Side-chain swaps in a minibinder against an archaeal ATP synthase subunit

A lone tryptophan marks the binding site on the target, subunit E of an archaeal A-type ATP synthase. It belongs to a mostly helical surface where hydrophobic side chains are bordered by charged ones. Mutants of a 68-residue minibinder were ranked against this surface, each compared with the current lead, the best design up to that point. Every structure and binding outcome described here was computed, not measured.

Target sequence: MALDTVVRDILEKAKCEADSLIAEAEKERDAILKECEESIAKRKRVQEKQFEDLTRRLARQEISSAELEAKKIVLKAKKEILDRAFGEALREIYGMDRENRARIYHKIIERAKTIVSRPRIICPKGDAALIEKSVANVAIIETDMEPGLIIESEDGLIRLDFRFRTMLEEIWEKEMKKISTILFG

Starting binder: SDRSSPRFRVRAAIAEGFFDFFAELFGDGSPESNEANIPLAEYINAGFPDVARAARASIERRLAEAAS

The two are predicted to dock like this:
């Protein structure tokens, strides 16, 4: 009687300890699995957000790049039209008749005399004849240059550029808004 | 030639720009100096009489408006 009771108690204690160890192991397993599931879900949410942000950023960049390229095409075309219009105007100015050129030269020289004393006139080849009869006490030098006049002071320290290209460049810059409105609206 | 064309209008604007350039360079703002400088702007455009005429008319309108 006493021995059978002791054996039964030992076996029941061993079973309770075994059951407790199994229960603890199962609880630990379930905690690990739950923690893994939460970690996976978190990583998935972060990765999805990063992909969405990247995709949105790339789409905006592509649109901005296309808009910039479109602007470059329009600006290049506008520049080509402006450059052509300038060149056409300059060629026509270069083609003015010699009487009118002489009248303009006379006005330039008269003005230059008020700015510098005893100016030297530098002009294109063949244009000295346009100048000689309208001025006195002025050195005239023919050189290979674009149409117009370059006027220097006697000491060479002051140089005035009255080439028609230079004048047209100044007018073009000043009138650019008006010219652009005429051409482009 | 077509006076409404962009080419014609740009040429006329350049002619007006030459008037303003010569008025600043040679003139004193008086009616007499303005009258002297109008022909210079025409001379630059004399090969294109329609442009020169249009530019002169526009300059004269501007001067008349400024005087009123």

In the starting model, the binder's first helix laid Val10, Ile14, Phe18 and Phe21 along the target helix bearing Trp172. Its second helix placed Leu40, Tyr43 and Ile44 against the target stretch from Ile93 to Lys107.

(1) R9W, in the binder's first helix, left predicted binding about the same. Tryptophan rested against the target's Ile182 just as arginine had, so the large ring found no additional partner. The swap was not kept.

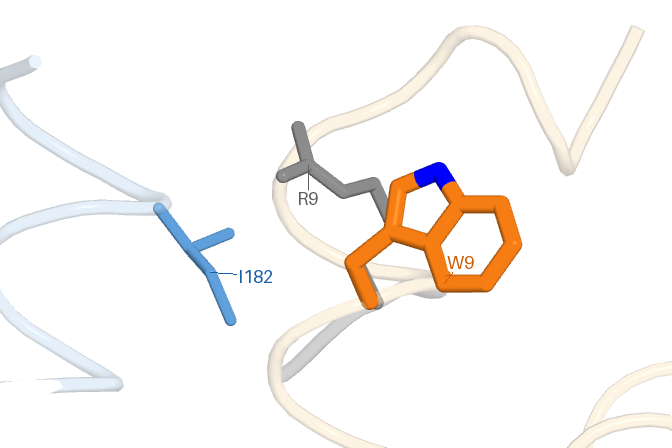
R9W beside target Ile182, with the old side chain in gray, the new one in orange and target residues in blue. Only one of the repeated predictions is pictured each time, with dashes for its possible hydrogen bonds; only those that persist from model to model count as bonds in the text.

(2) The double mutant P6F and Y43L ranked lower. Tyr43 had hydrogen-bonded to the target's Asn100 and Arg103, whereas Leu43 lay against Ile93, Ile104, Phe164 and Met167, with the binder docked differently. In the first helix, Pro6 had grazed target Ile182 and Leu183, while Phe6 met Ile81, Arg84, Ala85 and Glu88. Either swap could have caused the shift.

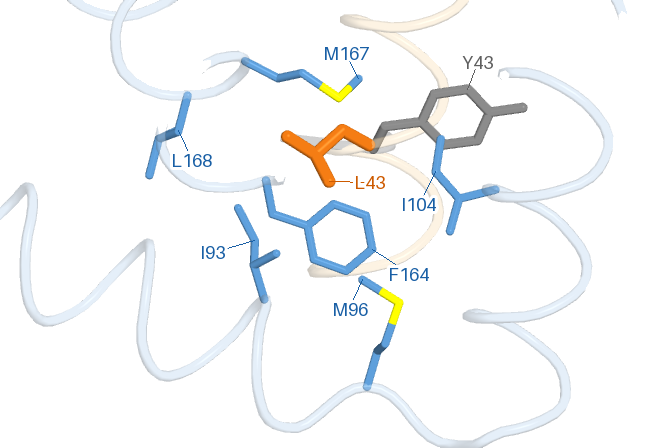
Y43L near target Ile93, Ile104, Phe164 and Met167, with the old binder superimposed on the new pose.

(3) With R11S, predicted binding was far weaker. From the first helix, Arg11 had leaned on the target's Ala89 and Glu92 and formed a salt bridge with the latter. Serine scarcely reached Glu92, which suggests that length, positive charge or both mattered here.

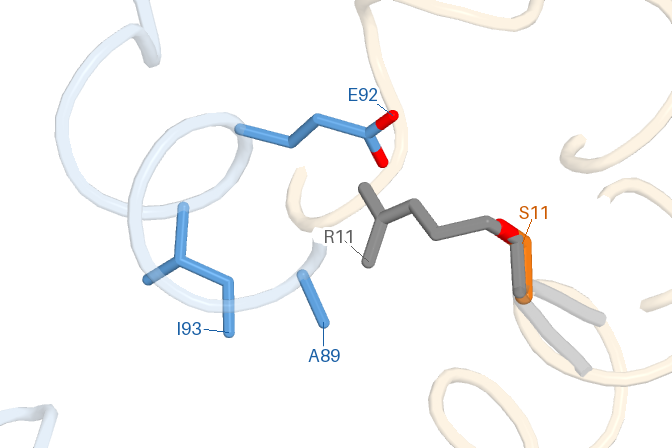
R11S with target Ala89, Glu92 and Ile93.

(4) I44V together with F48N came out far behind in the prediction. Ile44 had sat against the target's Ile93 and Ile104, and the loop residue Phe48 against Glu92. The mutant could not be placed reliably. Both swaps removed nonpolar surface, a plausible cause, but their effects could not be separated.

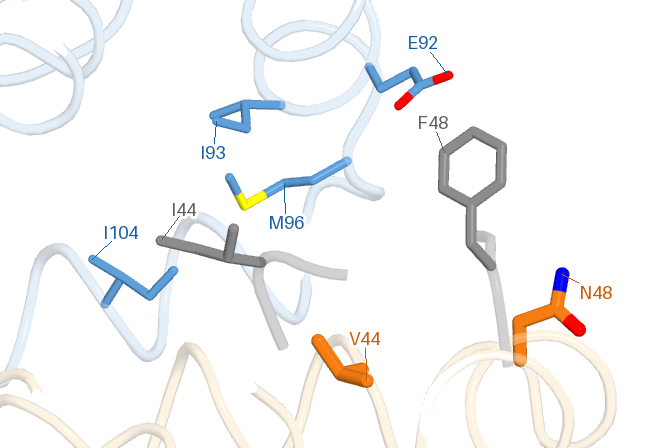
I44V and F48N overlaid on the earlier pose, near target Glu92, Ile93 and Ile104.

(5) Combining F21D with I44Y was predicted to diminish binding sharply. Phe21 had covered the target's Met167, Glu170 and Ile171, where aspartate would offer little packing and face a like charge. Tyr44 would bring a hydroxyl toward nonpolar target residues. Both explanations remained conjecture, since no dependable complex emerged.

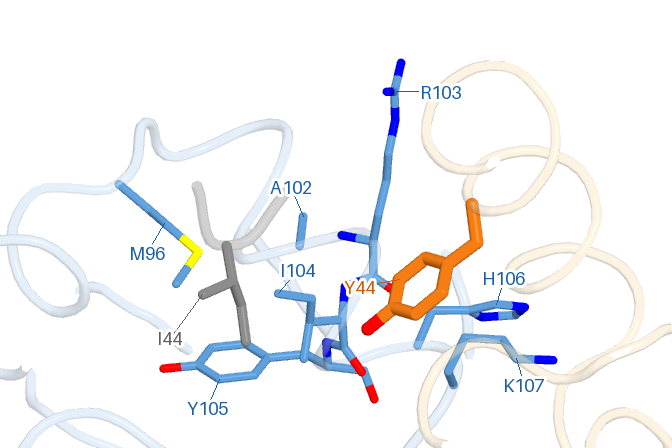
I44Y overlaid on the earlier pose, near target Met96, Arg103, Ile104 and Lys107.

(6) The mutant carrying R7N and N37E ranked far lower. Arg7, in the first helix, had formed a salt bridge with the target's Glu88, while Asn37, in the second, had only brushed Lys107. Losing that bridge may have been costly, although the mutant's position was too uncertain to tell.

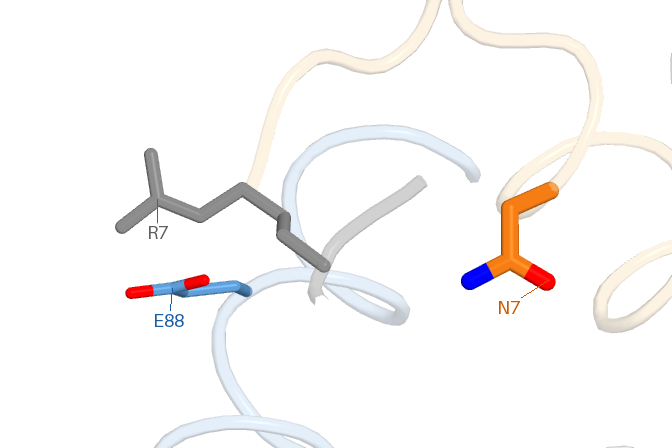
R7N overlaid on the earlier pose, beside target Glu88.

(7) Pairing Y43L with F48N made predicted binding much weaker. The swaps removed two aromatic side chains, one engaged with the target's Asn100 and Arg103, the other with Glu92, and the model settled on no clear arrangement. Neither was tested alone, so their shares of the loss stayed unknown.

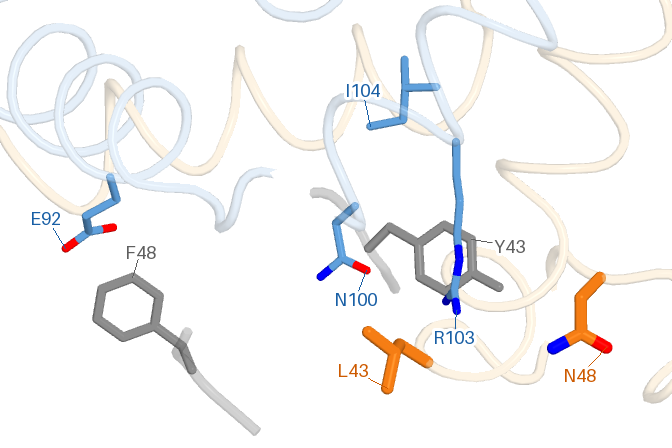
Y43L and F48N overlaid on the earlier pose, near target Glu92, Asn100 and Arg103.

(8) A46T, in the loop after the second helix, finished level with the current lead. Alanine had skimmed the target's Asn100, and threonine added only glancing contact with Met96 and Asp97, as might be expected at an interface's edge. The starting design stayed in place.

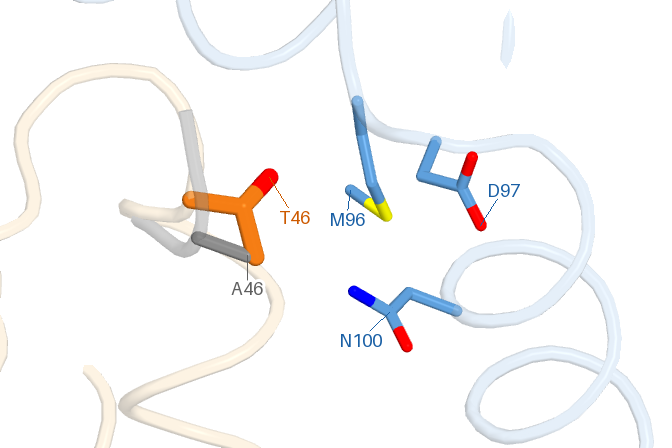
A46T with target Met96, Asp97 and Asn100.

(9) F26W together with I44F came out ahead in the prediction. In the loop between the binder's helices, Phe26 had touched the target's Lys107, Ile108 and Arg111. Trp26 gave up Lys107 but added Ala112, Ile115, Phe162 and a backbone hydrogen bond to Arg111, while binder Leu25 lost its own. Phe44 retained target Ile93 and Ile104 and extended to Met96, Phe164 and Met167. Fuller coverage of hydrophobic surface probably explained the gain, though neither swap was isolated. Both were carried forward in the current lead.

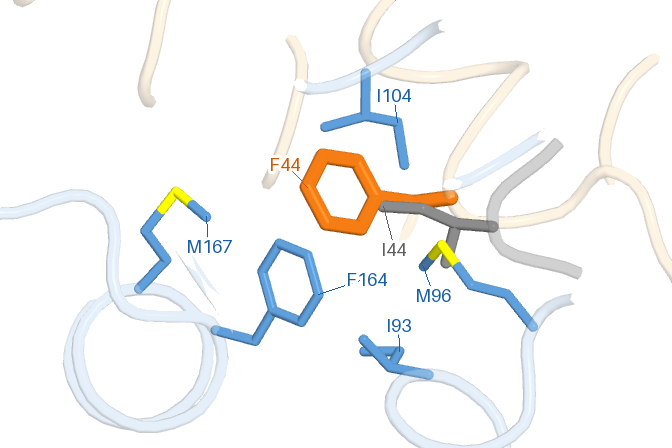
I44F among target Ile93, Met96, Ile104, Phe164 and Met167.

(10) W26D made no appreciable difference to the ranking. Tryptophan's broad contacts gave way to a salt bridge between Asp26 and the target's Lys107, and binder Leu25 regained its backbone hydrogen bond to Arg111. These polar interactions may have offset the lost packing. The ring appeared dispensable, but the current lead kept Trp26.

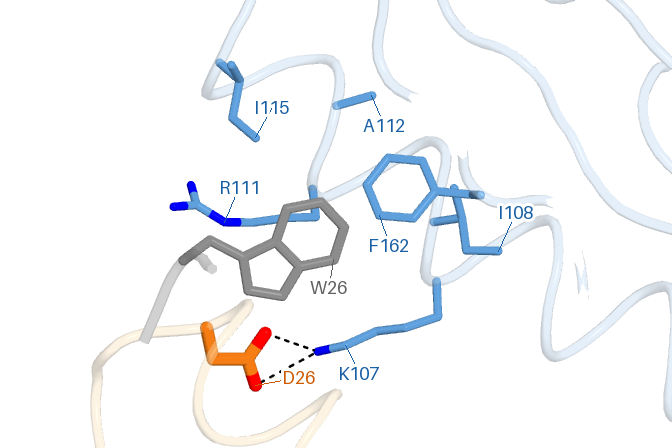
W26D with target Lys107, Ile108, Arg111 and Phe162.

(11) Predicted binding was weaker with F21R. In the current lead, Phe21 lay against the target's Phe162, Met167, Glu170 and Ile171. Arginine traded this for a salt bridge to Glu170, and the neighboring binder residue Phe22 also lost its packing. The ion pair apparently could not repay that hydrophobic contact.

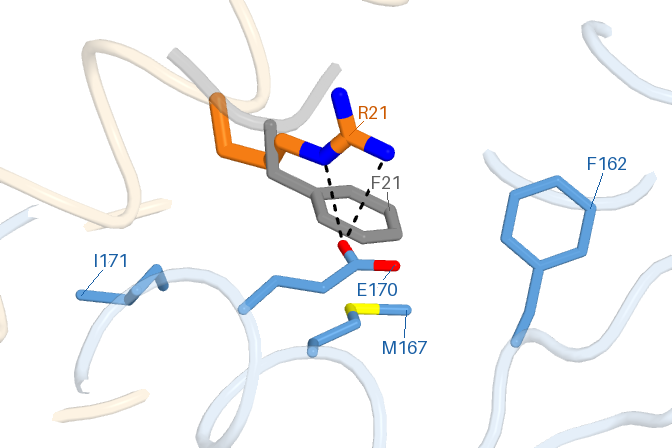
F21R with target Phe162, Met167, Glu170 and Ile171.

(12) A13R fell far behind in the prediction. The small Ala13, on the first helix, had been tucked against the target's Lys178. Arginine would bring bulk and a like charge to that spot, so crowding or repulsion seemed likely, though there was no trustworthy structure to confirm either.

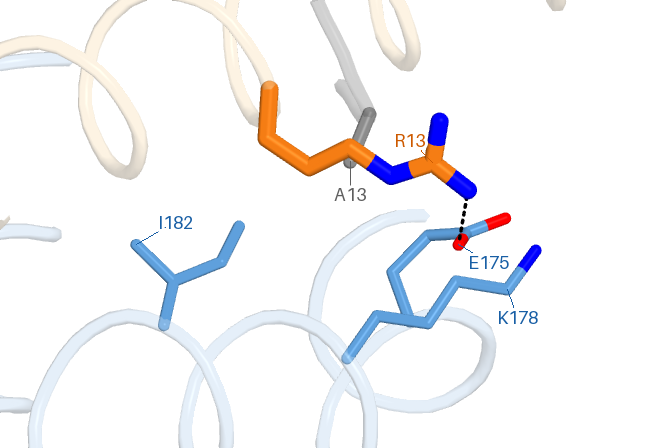
A13R near target Glu175, Lys178 and Ile182.

(13) W26K was predicted to diminish binding greatly. The tryptophan spanning target Ile108 to Ile115 was gone, and no convincing binding mode was found. Because aspartate had been tolerated here, losing the ring seemed an insufficient explanation. Repulsion from the target's Lys107 and Arg111 fitted the series better.

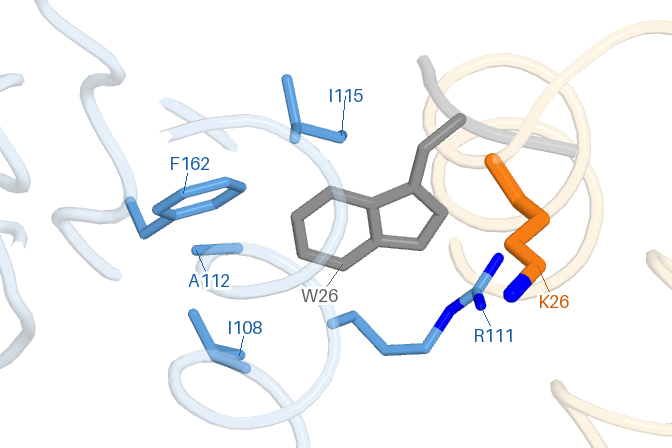
W26K overlaid on the earlier pose, near target Ile108, Arg111, Ile115 and Phe162.

(14) R9M with L40R ranked much lower. Arg9 had contacted the target's Ile182 and Leu40 its Lys107, but the mutant's contacts could not be assigned. Since position 9 had accepted tryptophan, the likelier cause was Arg40, which would set a positive charge beside that lysine.

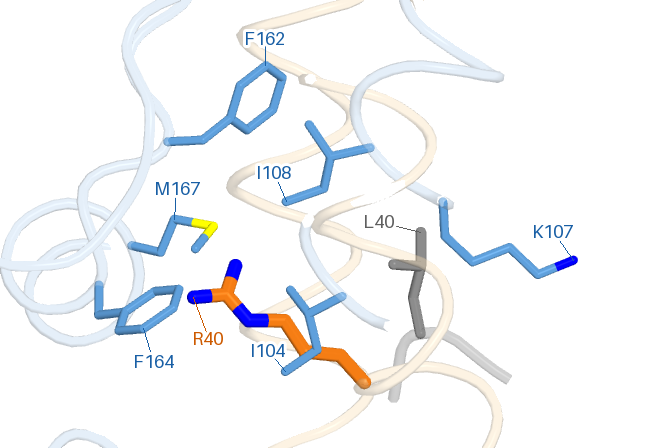
L40R overlaid on the earlier pose, near target Ile104, Lys107 and Ile108.

(15) When F21R was joined by S33D, predicted binding was far weaker. Arg21 again exchanged aromatic packing for a salt bridge with the target's Glu170. In the second helix, Ser33 had grazed target Arg111, whereas Asp33 held no lasting contact, and binder Trp26 lost its backbone hydrogen bond to that arginine. The drop exceeded that of F21R alone, implicating S33D, though the contacts did not clearly show why.

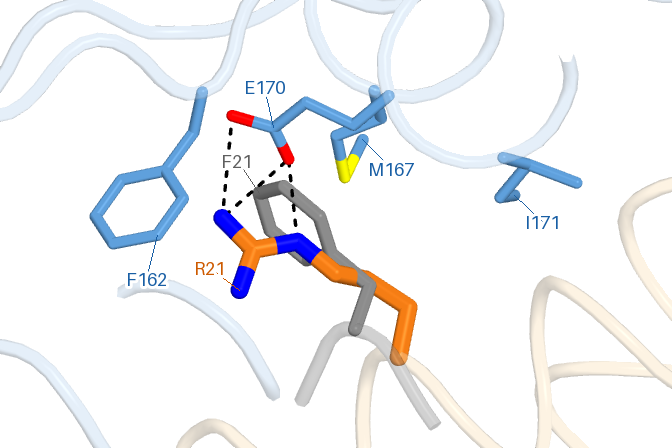
F21R in the double mutant, with target Phe162, Met167, Glu170 and Ile171.

(16) P39E was predicted to boost binding. Pro39, in the second helix, had no stable partner, while glutamate formed a salt bridge with the target's Lys107. Nearby, binder Asn37 gained a hydrogen bond to target Arg111, and binder Leu40 reached Ile108. The complementary charge probably helped, and removing a proline may also have steadied the helix. The swap joined the current lead.

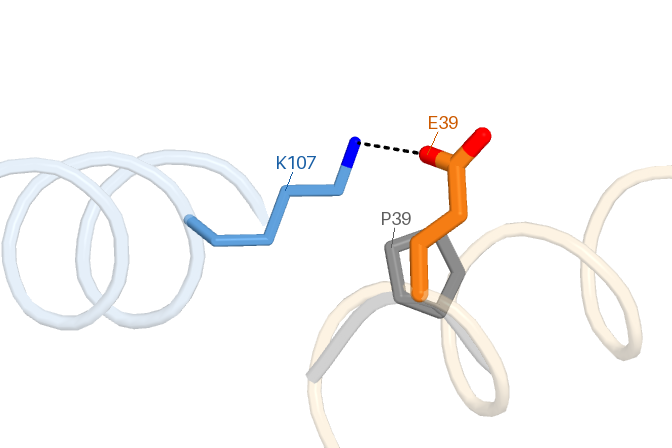
P39E beside target Lys107.

(17) With R9K, the ranking held steady. Lysine lay against the target's Ile182, as arginine and tryptophan had, suggesting that quite different side chains could supply this contact. Arg9 was retained.

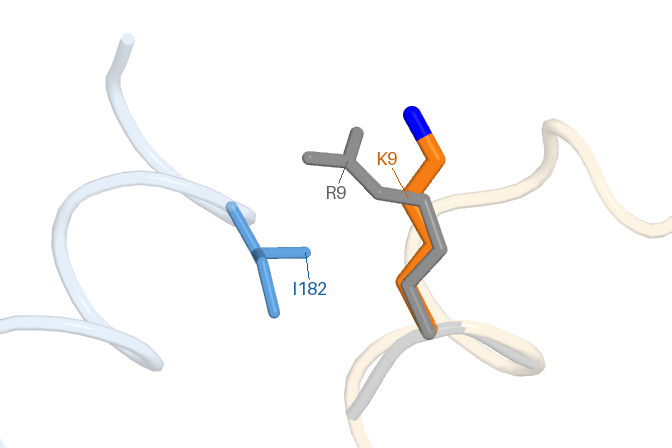
R9K beside target Ile182.

The best design overall was mutant 16, carrying F26W, P39E and I44F. It ranked far higher than the start, and its interface was predicted with confidence.

Final binder: SDRSSPRFRVRAAIAEGFFDFFAELWGDGSPESNEANIELAEYFNAGFPDVARAARASIERRLAEAAS

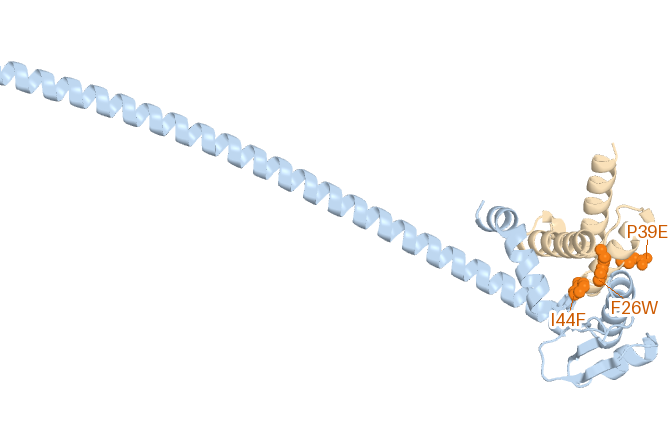
The final complex, with the target in pale blue, the binder in pale orange and side chains that differ from the start as orange spheres.

Taken together, the predictions favored a broad hydrophobic center. On the binder's first helix, Val10 and Ile14 met the target's Trp172, while Phe18, Phe21 and Phe22 gathered around its Met167. On the second, Leu40, Tyr43 and Phe44 surrounded target Ile104, with Phe44 reaching Phe164. Aromatic side chains were preferred at position 21 and, on the evidence of paired swaps only, at 43, 44 and 48.

Around this center, the predictions favored complementary charges: Arg11 opposite target Glu92, Glu39 opposite Lys107 and, less certainly, Arg7 opposite Glu88. Binder position 26 accepted an aromatic ring or aspartate, position 13 fared better as alanine, and positions 9 and 46 tolerated the single swaps tried. The models argued against shortening Arg11, trading Phe21 for a charged residue, and placing positive side chains near the target's lysines and arginines, as at binder positions 13, 26 and probably 40.